# Side-chain replacements in a minibinder against an Asgard PRC-barrel protein

The binder covers a helix near the C-terminus of its target, a PRC-barrel domain-containing protein from the Asgard group, along with parts of the neighboring strands. This helix is charged at one end of the site and largely hydrophobic at the other. The binder is a helical miniprotein of 91 residues.

Target sequence: MSQNNTPPFEMGKLVGKIVADKKNQKLGKVFKIEEIKDKKTNIPKPHLLVLVKKFLRTDIIVVVDANKILKTDDFHVWLDLSKEDFEREVRETRALISLMRG

Starting binder sequence: SLDKLFNKEFAKQIYDNLKDDKKFKEYLKGAGAKEFINILENKFKSKEFKEGIKSLVESAKSQKEAAENIADRIQAPLVASGVDFKPFKKQ

Co-folded model of the target and the binder:
């Protein structure tokens, strides 16, 4: 059962789960969990690395702060993001990756 | 307005926010500020690129803040490393 207030002691168990928005629309799958430092505070915070596969597009990783997790179960992670907002993150991530390629 | 933001000075600001980060330095593989800035200026010409980062730019109150937001967002992929991008190769 999902537990919104549970500490992230179970973060490793999220790998492989289906990531969905508030309306249960599929966004991707959890590829990895990473602690990433907030540049301004220097405090590492857990993040979901979400693998996004799109037809005829290169696979990408979208990074989502774990504080966006609404709930989880055995198969899913539900995010406090709409599909529209997540797809904007996908487009921004693709643009940023293109910036970083030589 | 977006055309006024996507210029050499904007690229410099992005570089300046990233230049001391170890992962960014490794990504550059010895390429310097001029090479990074030139690559950014060429990338800025694409409408698809501009639209892809539009929300990051539009949420900012200044050119400096927009560059900081983009630099912050670039660091997450660098920390995650590997998927869908490779370090620069200096020619």

All structures and effects on binding come from a structure prediction model, so they are plausible estimates rather than measurements. Each trial alters the working design, the best variant so far, and is compared with it. Replacements are carried forward only where stated.

## 1. R to M at position 73

Binder R73, in helix 5, forms salt bridges with target E89 and E92 and rests against L96. The variant is far inferior by the score and has no reliable bound pose. Methionine keeps a long nonpolar chain, so the missing charge is the likely cause.

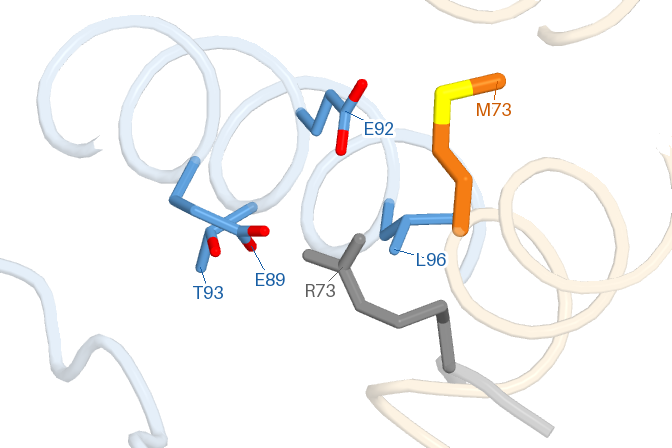
R to M at position 73, overlaid on the working design's pose near target E89, E92 and L96, with the old side chain gray, the new one orange and target residues blue. The close-ups each come from a single predicted structure, whose polar contacts are dashed; some don't hold up in repeat predictions, and the text doesn't count them.

## 2. G to W at position 52

Binder G52, in helix 4, only grazes target R91, E92 and A95. Tryptophan is expected to reduce affinity. The binder's placement becomes uncertain, perhaps because the largest side chain is hard to fit so near the target helix.

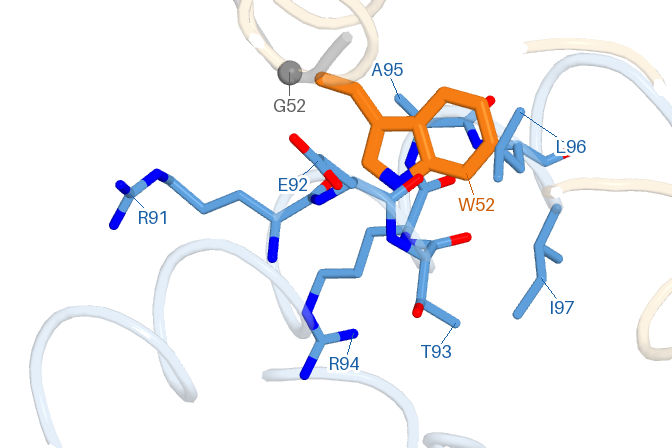
G to W at position 52, overlaid on the working design's pose near target R91, E92 and A95.

## 3. L to K at position 56

Binder L56 lies against target E92. Lysine comes out behind in the prediction, and its contacts cannot be assigned. Although it could in principle pair with the glutamate, leucine's nonpolar packing appears more useful.

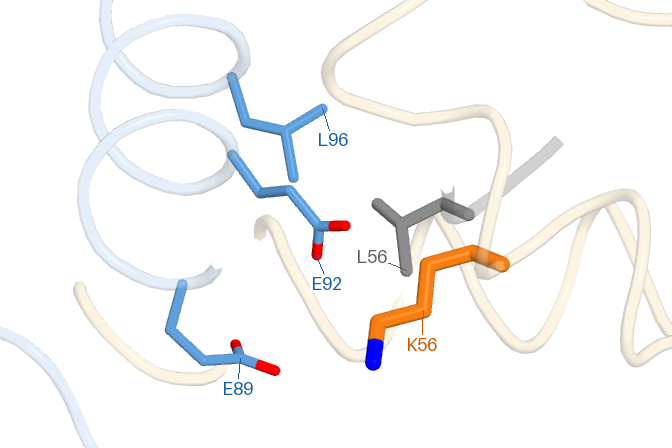
L to K at position 56, with target E89, E92 and L96.

## 4. R to P at position 73

Proline replaces the binder arginine that pairs with target E89 and E92 and touches L96. A large reduction in affinity is expected, and no dependable complex emerges. Proline removes the charge and probably also distorts helix 5.

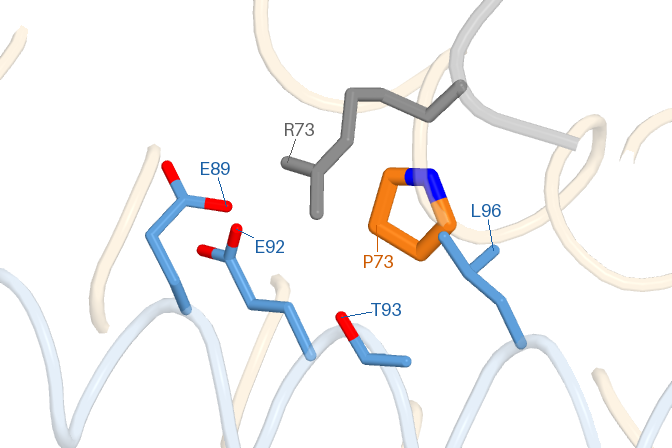
R to P at position 73, overlaid on the working design's pose near target E89, E92 and L96.

## 5. S to K at position 55

Binder S55, in helix 4, sits against target R88. The variant comes out far behind in the prediction, with its binding mode unresolved. A long, positive side chain may both crowd and repel that arginine.

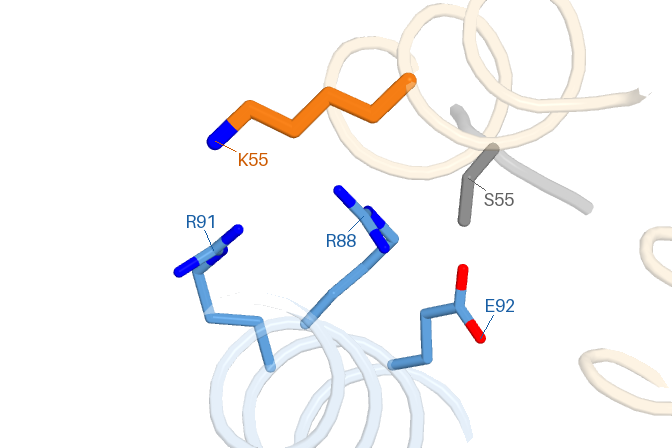
S to K at position 55, overlaid on the working design's pose near target R88, R91 and E92.

## 6. K to H at position 43

Binder K43, in helix 3, contacts target S98 and L99. Histidine is inferior by the score and leaves the pose uncertain. Lysine's reach and charge may better suit the end of the target helix, where backbone carbonyls are exposed.

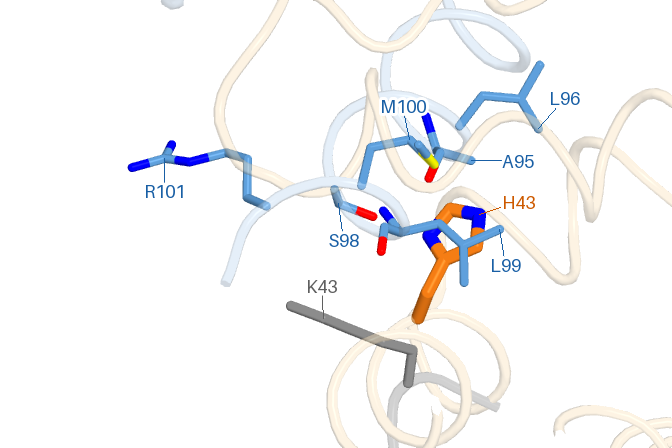
K to H at position 43, overlaid on the working design's pose near target S98, L99 and R101.

## 7. F to L at position 49

Binder F49, in helix 4, covers target A95 and L99. Leucine is expected to reduce affinity sharply. No trustworthy pose results, and the smaller side chain probably leaves this hydrophobic contact underfilled.

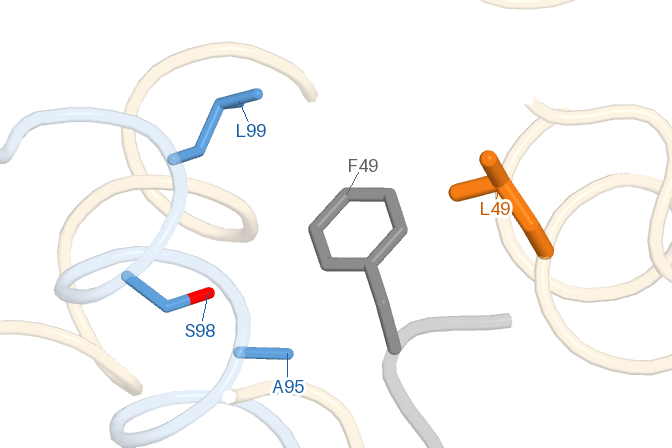
F to L at position 49, overlaid on the working design's pose near target A95, S98 and L99.

## 8. Y to W at position 27

Binder Y27, in helix 2, leans on target M100 and hydrogen-bonds to the backbone of M100 and R101. The two designs are about level by the score, so tyrosine stays. Tryptophan keeps both M100 interactions but loses the R101 bond, while binder I74 gains contact with target L99. Either aromatic hydrogen-bond donor seems adequate.

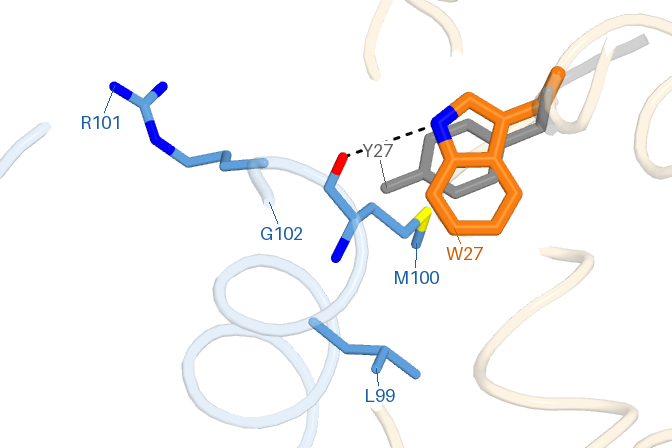
Y to W at position 27, with target L99, M100 and R101.

## 9. G to D at position 52

Aspartate replaces the binder glycine that lightly touches target R91, E92 and A95. By the score, the variant is far inferior. It cannot be placed reliably, possibly because the short side chain holds a negative charge near target E92.

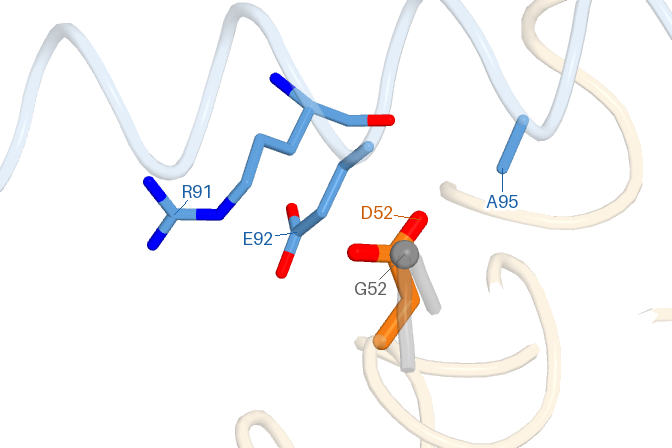
G to D at position 52, overlaid on the working design's pose near target R91, E92 and A95.

## 10. V to L at position 83

Binder V83, in the loop after helix 5, meets I61 on a target strand. Predicted affinity is essentially unchanged, and valine stays. Leucine gives up the I61 contact and only brushes target I97, suggesting that exact packing here is not critical.

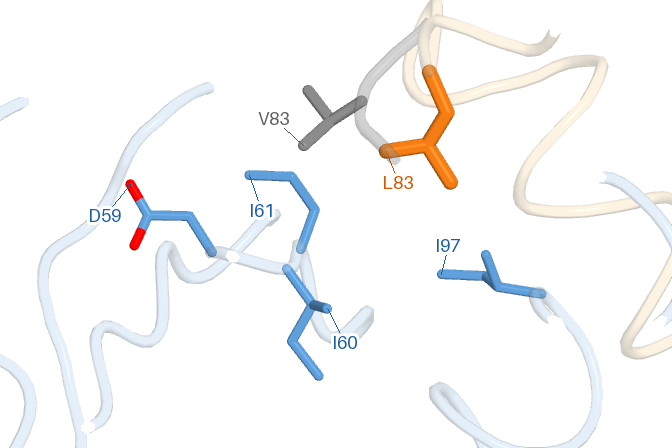
V to L at position 83, with target I61 and I97.

## 11. F to V at position 49

Valine replaces the binder ring that covers target A95 and L99. In the prediction it comes out far behind, without a well-defined complex. Together with the leucine result, this suggests that the position needs aromatic bulk as well as hydrophobicity.

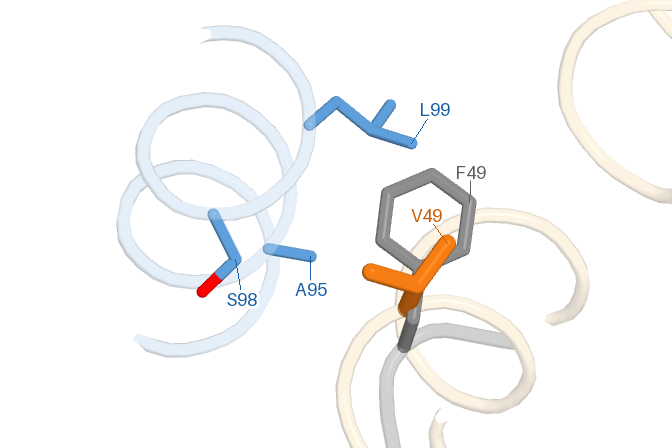
F to V at position 49, with target A95, S98 and L99.

## 12. G to E at position 52 and D to Q at position 84

Binder G52 skims target R91, E92 and A95, while binder loop residue D84 just reaches target R101. The pair is expected to reduce affinity, and the new contacts are uncertain. Repulsion from target E92 or lost attraction to R101 could contribute, but the effects cannot be separated.

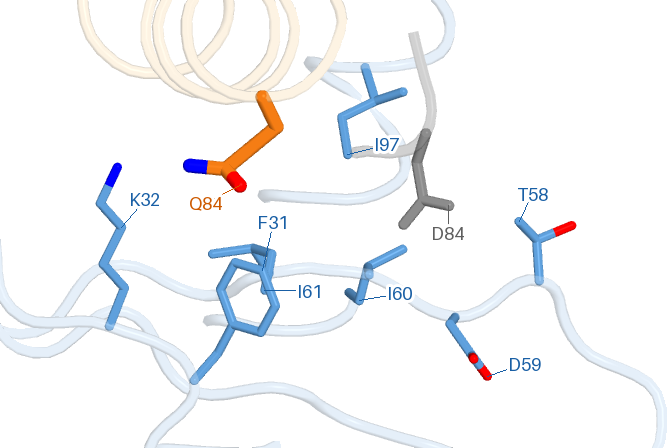
D to Q at position 84, overlaid on the working design's pose with target F31, K32, I61 and I97.

## 13. L to K at position 40

Binder L40, in helix 3, presses against target L99. Lysine is far inferior by the score and yields no credible pose. Placing a charge in a contact between two leucines is probably costly.

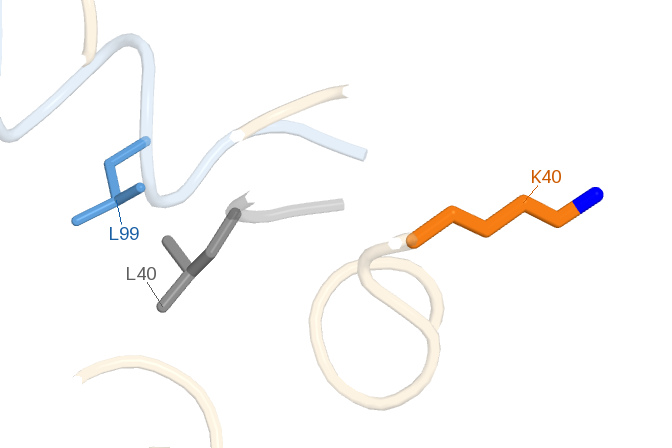
L to K at position 40, overlaid on the working design's pose near target L99.

## 14. N to G at position 17 and I to H at position 39

Binder N17, in helix 1, makes marginal contact with target K39, as does binder I39, in helix 3, with target L99. The pair comes out ahead in the prediction, and both replacements enter the working design.

H39 hydrogen-bonds to the backbone of target L99, while G17 has no consistent partner. Elsewhere, binder L78 gains target L96 and I97, and binder F85 gains target M100. Binder A76 and V79 lose target V63 and I36, respectively. The new hydrogen bond is a plausible contributor, but neither replacement is tested alone.

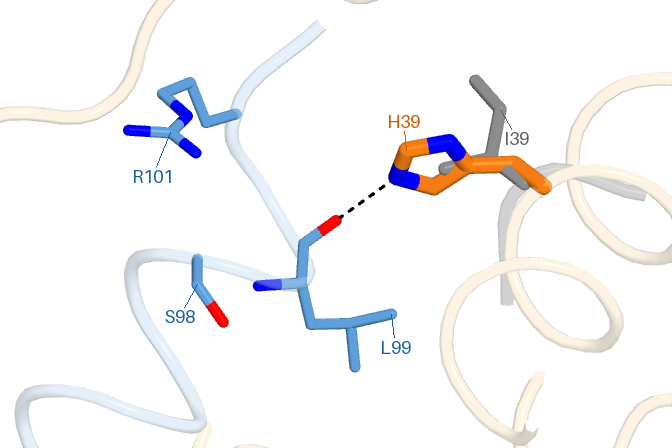
I to H at position 39, with target S98, L99 and R101.

## 15. P to L at position 77

In the working design, P77 of helix 5 touches target V63. Leucine is superior by the score and is carried forward. It settles against target T93 and L96, while binder A80 picks up target L49 and binder L78 loses target L96 and I97. Leucine likely fills the space beside the target helix better, and restoring a backbone NH may steady helix 5.

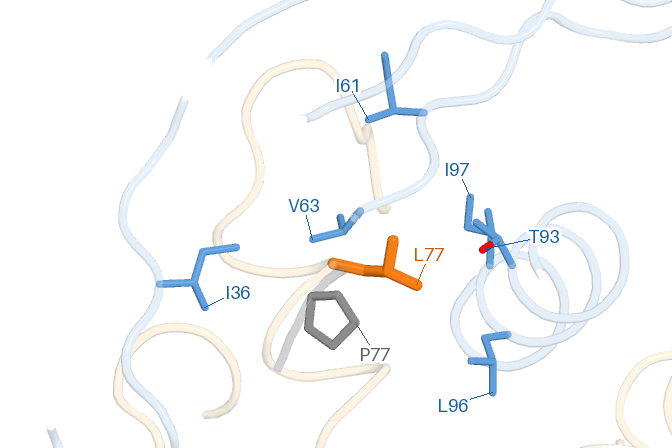
P to L at position 77, with target V63, T93 and L96.

## 16. G to H at position 52

Binder G52 still makes only glancing contact with target R91, E92 and A95. Histidine comes out about even in the prediction, so glycine remains. The ring rests on target R91. A mostly neutral side chain of moderate size is apparently tolerated, although the earlier replacements here are tested in a different working design.

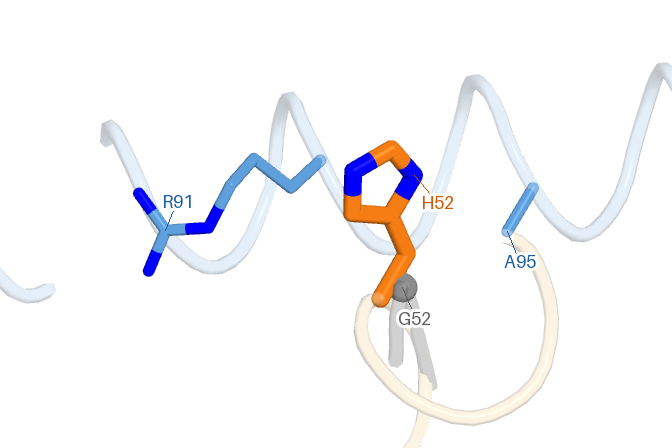
G to H at position 52, with target R91 and A95.

## 17. V to Q at position 79

Binder V79, at the end of helix 5, now scarcely reaches target E34. Glutamine is expected to enhance affinity greatly and joins the working design. It lies along target I36 and hydrogen-bonds to the backbone of K37, while binder K43 gains a bond to the backbone of target R101. The longer side chain probably succeeds by combining packing with an amide that can engage the strand's backbone.

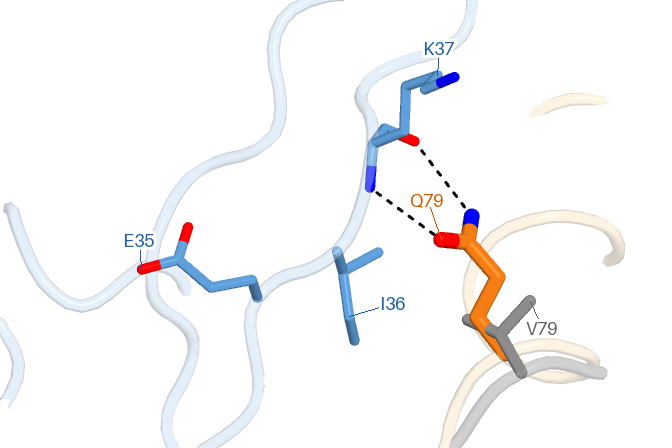
V to Q at position 79, with target E35, I36 and K37.

## 18. E to K at position 48

Binder E48, in helix 4, has no persistent contact with the target. The charge reversal comes out far behind in the prediction, and glutamate stays. No reliable pose is obtained, and the contacts do not explain the loss.

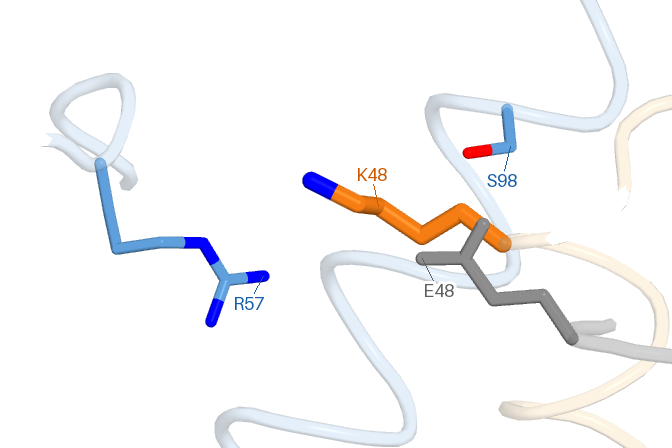
E to K at position 48, with target R57 and S98.

## The final design and what the target favors

The best variant is that of trial 17, which is far superior to the start by the score and has a confidently predicted interface. It differs from the start in carrying G17, H39, L77 and Q79.

Final binder sequence: SLDKLFNKEFAKQIYDGLKDDKKFKEYLKGAGAKEFINHLENKFKSKEFKEGIKSLVESAKSQKEAAENIADRIQALLQASGVDFKPFKKQ

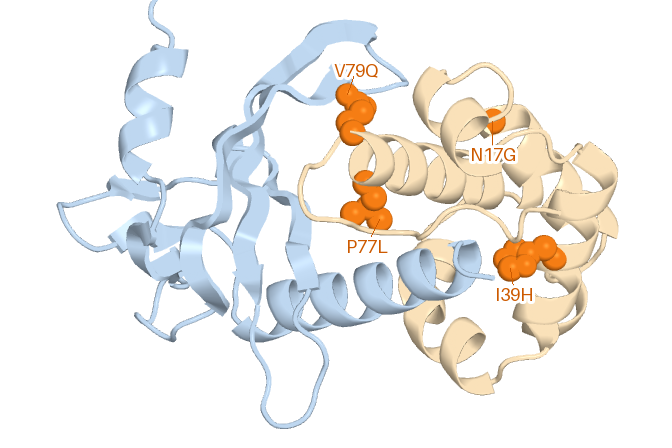
The final complex, with the target pale blue, the binder pale orange and side chains that differ from the start as orange spheres.

The predictions favor a hydrophobic cover over target A95, L96, L99 and M100. On the binder, this means phenylalanine at 49 and leucine at 40 and 77, alongside the untested contacts of F24, I74 and F85. Toward the charged end of the target helix, they favor binder R73 paired with target E89 and E92, leucine at 56 and the small serine at 55.

The preferred design also hydrogen-bonds to target backbone. Binder Q79 engages the strand at target K37, while binder Y27, H39 and K43 engage the end of the target helix, though H39 is assessed only together with G17. Tryptophan at 27, histidine at 52 and leucine at 83 are tolerated without predicted gain.

The predictions argue against removing the binder's arginine at 73, shrinking F49, placing histidine at 43, or introducing lysine at 40, 48, 55 or 56. At position 52 they disfavor tryptophan, aspartate and possibly glutamate.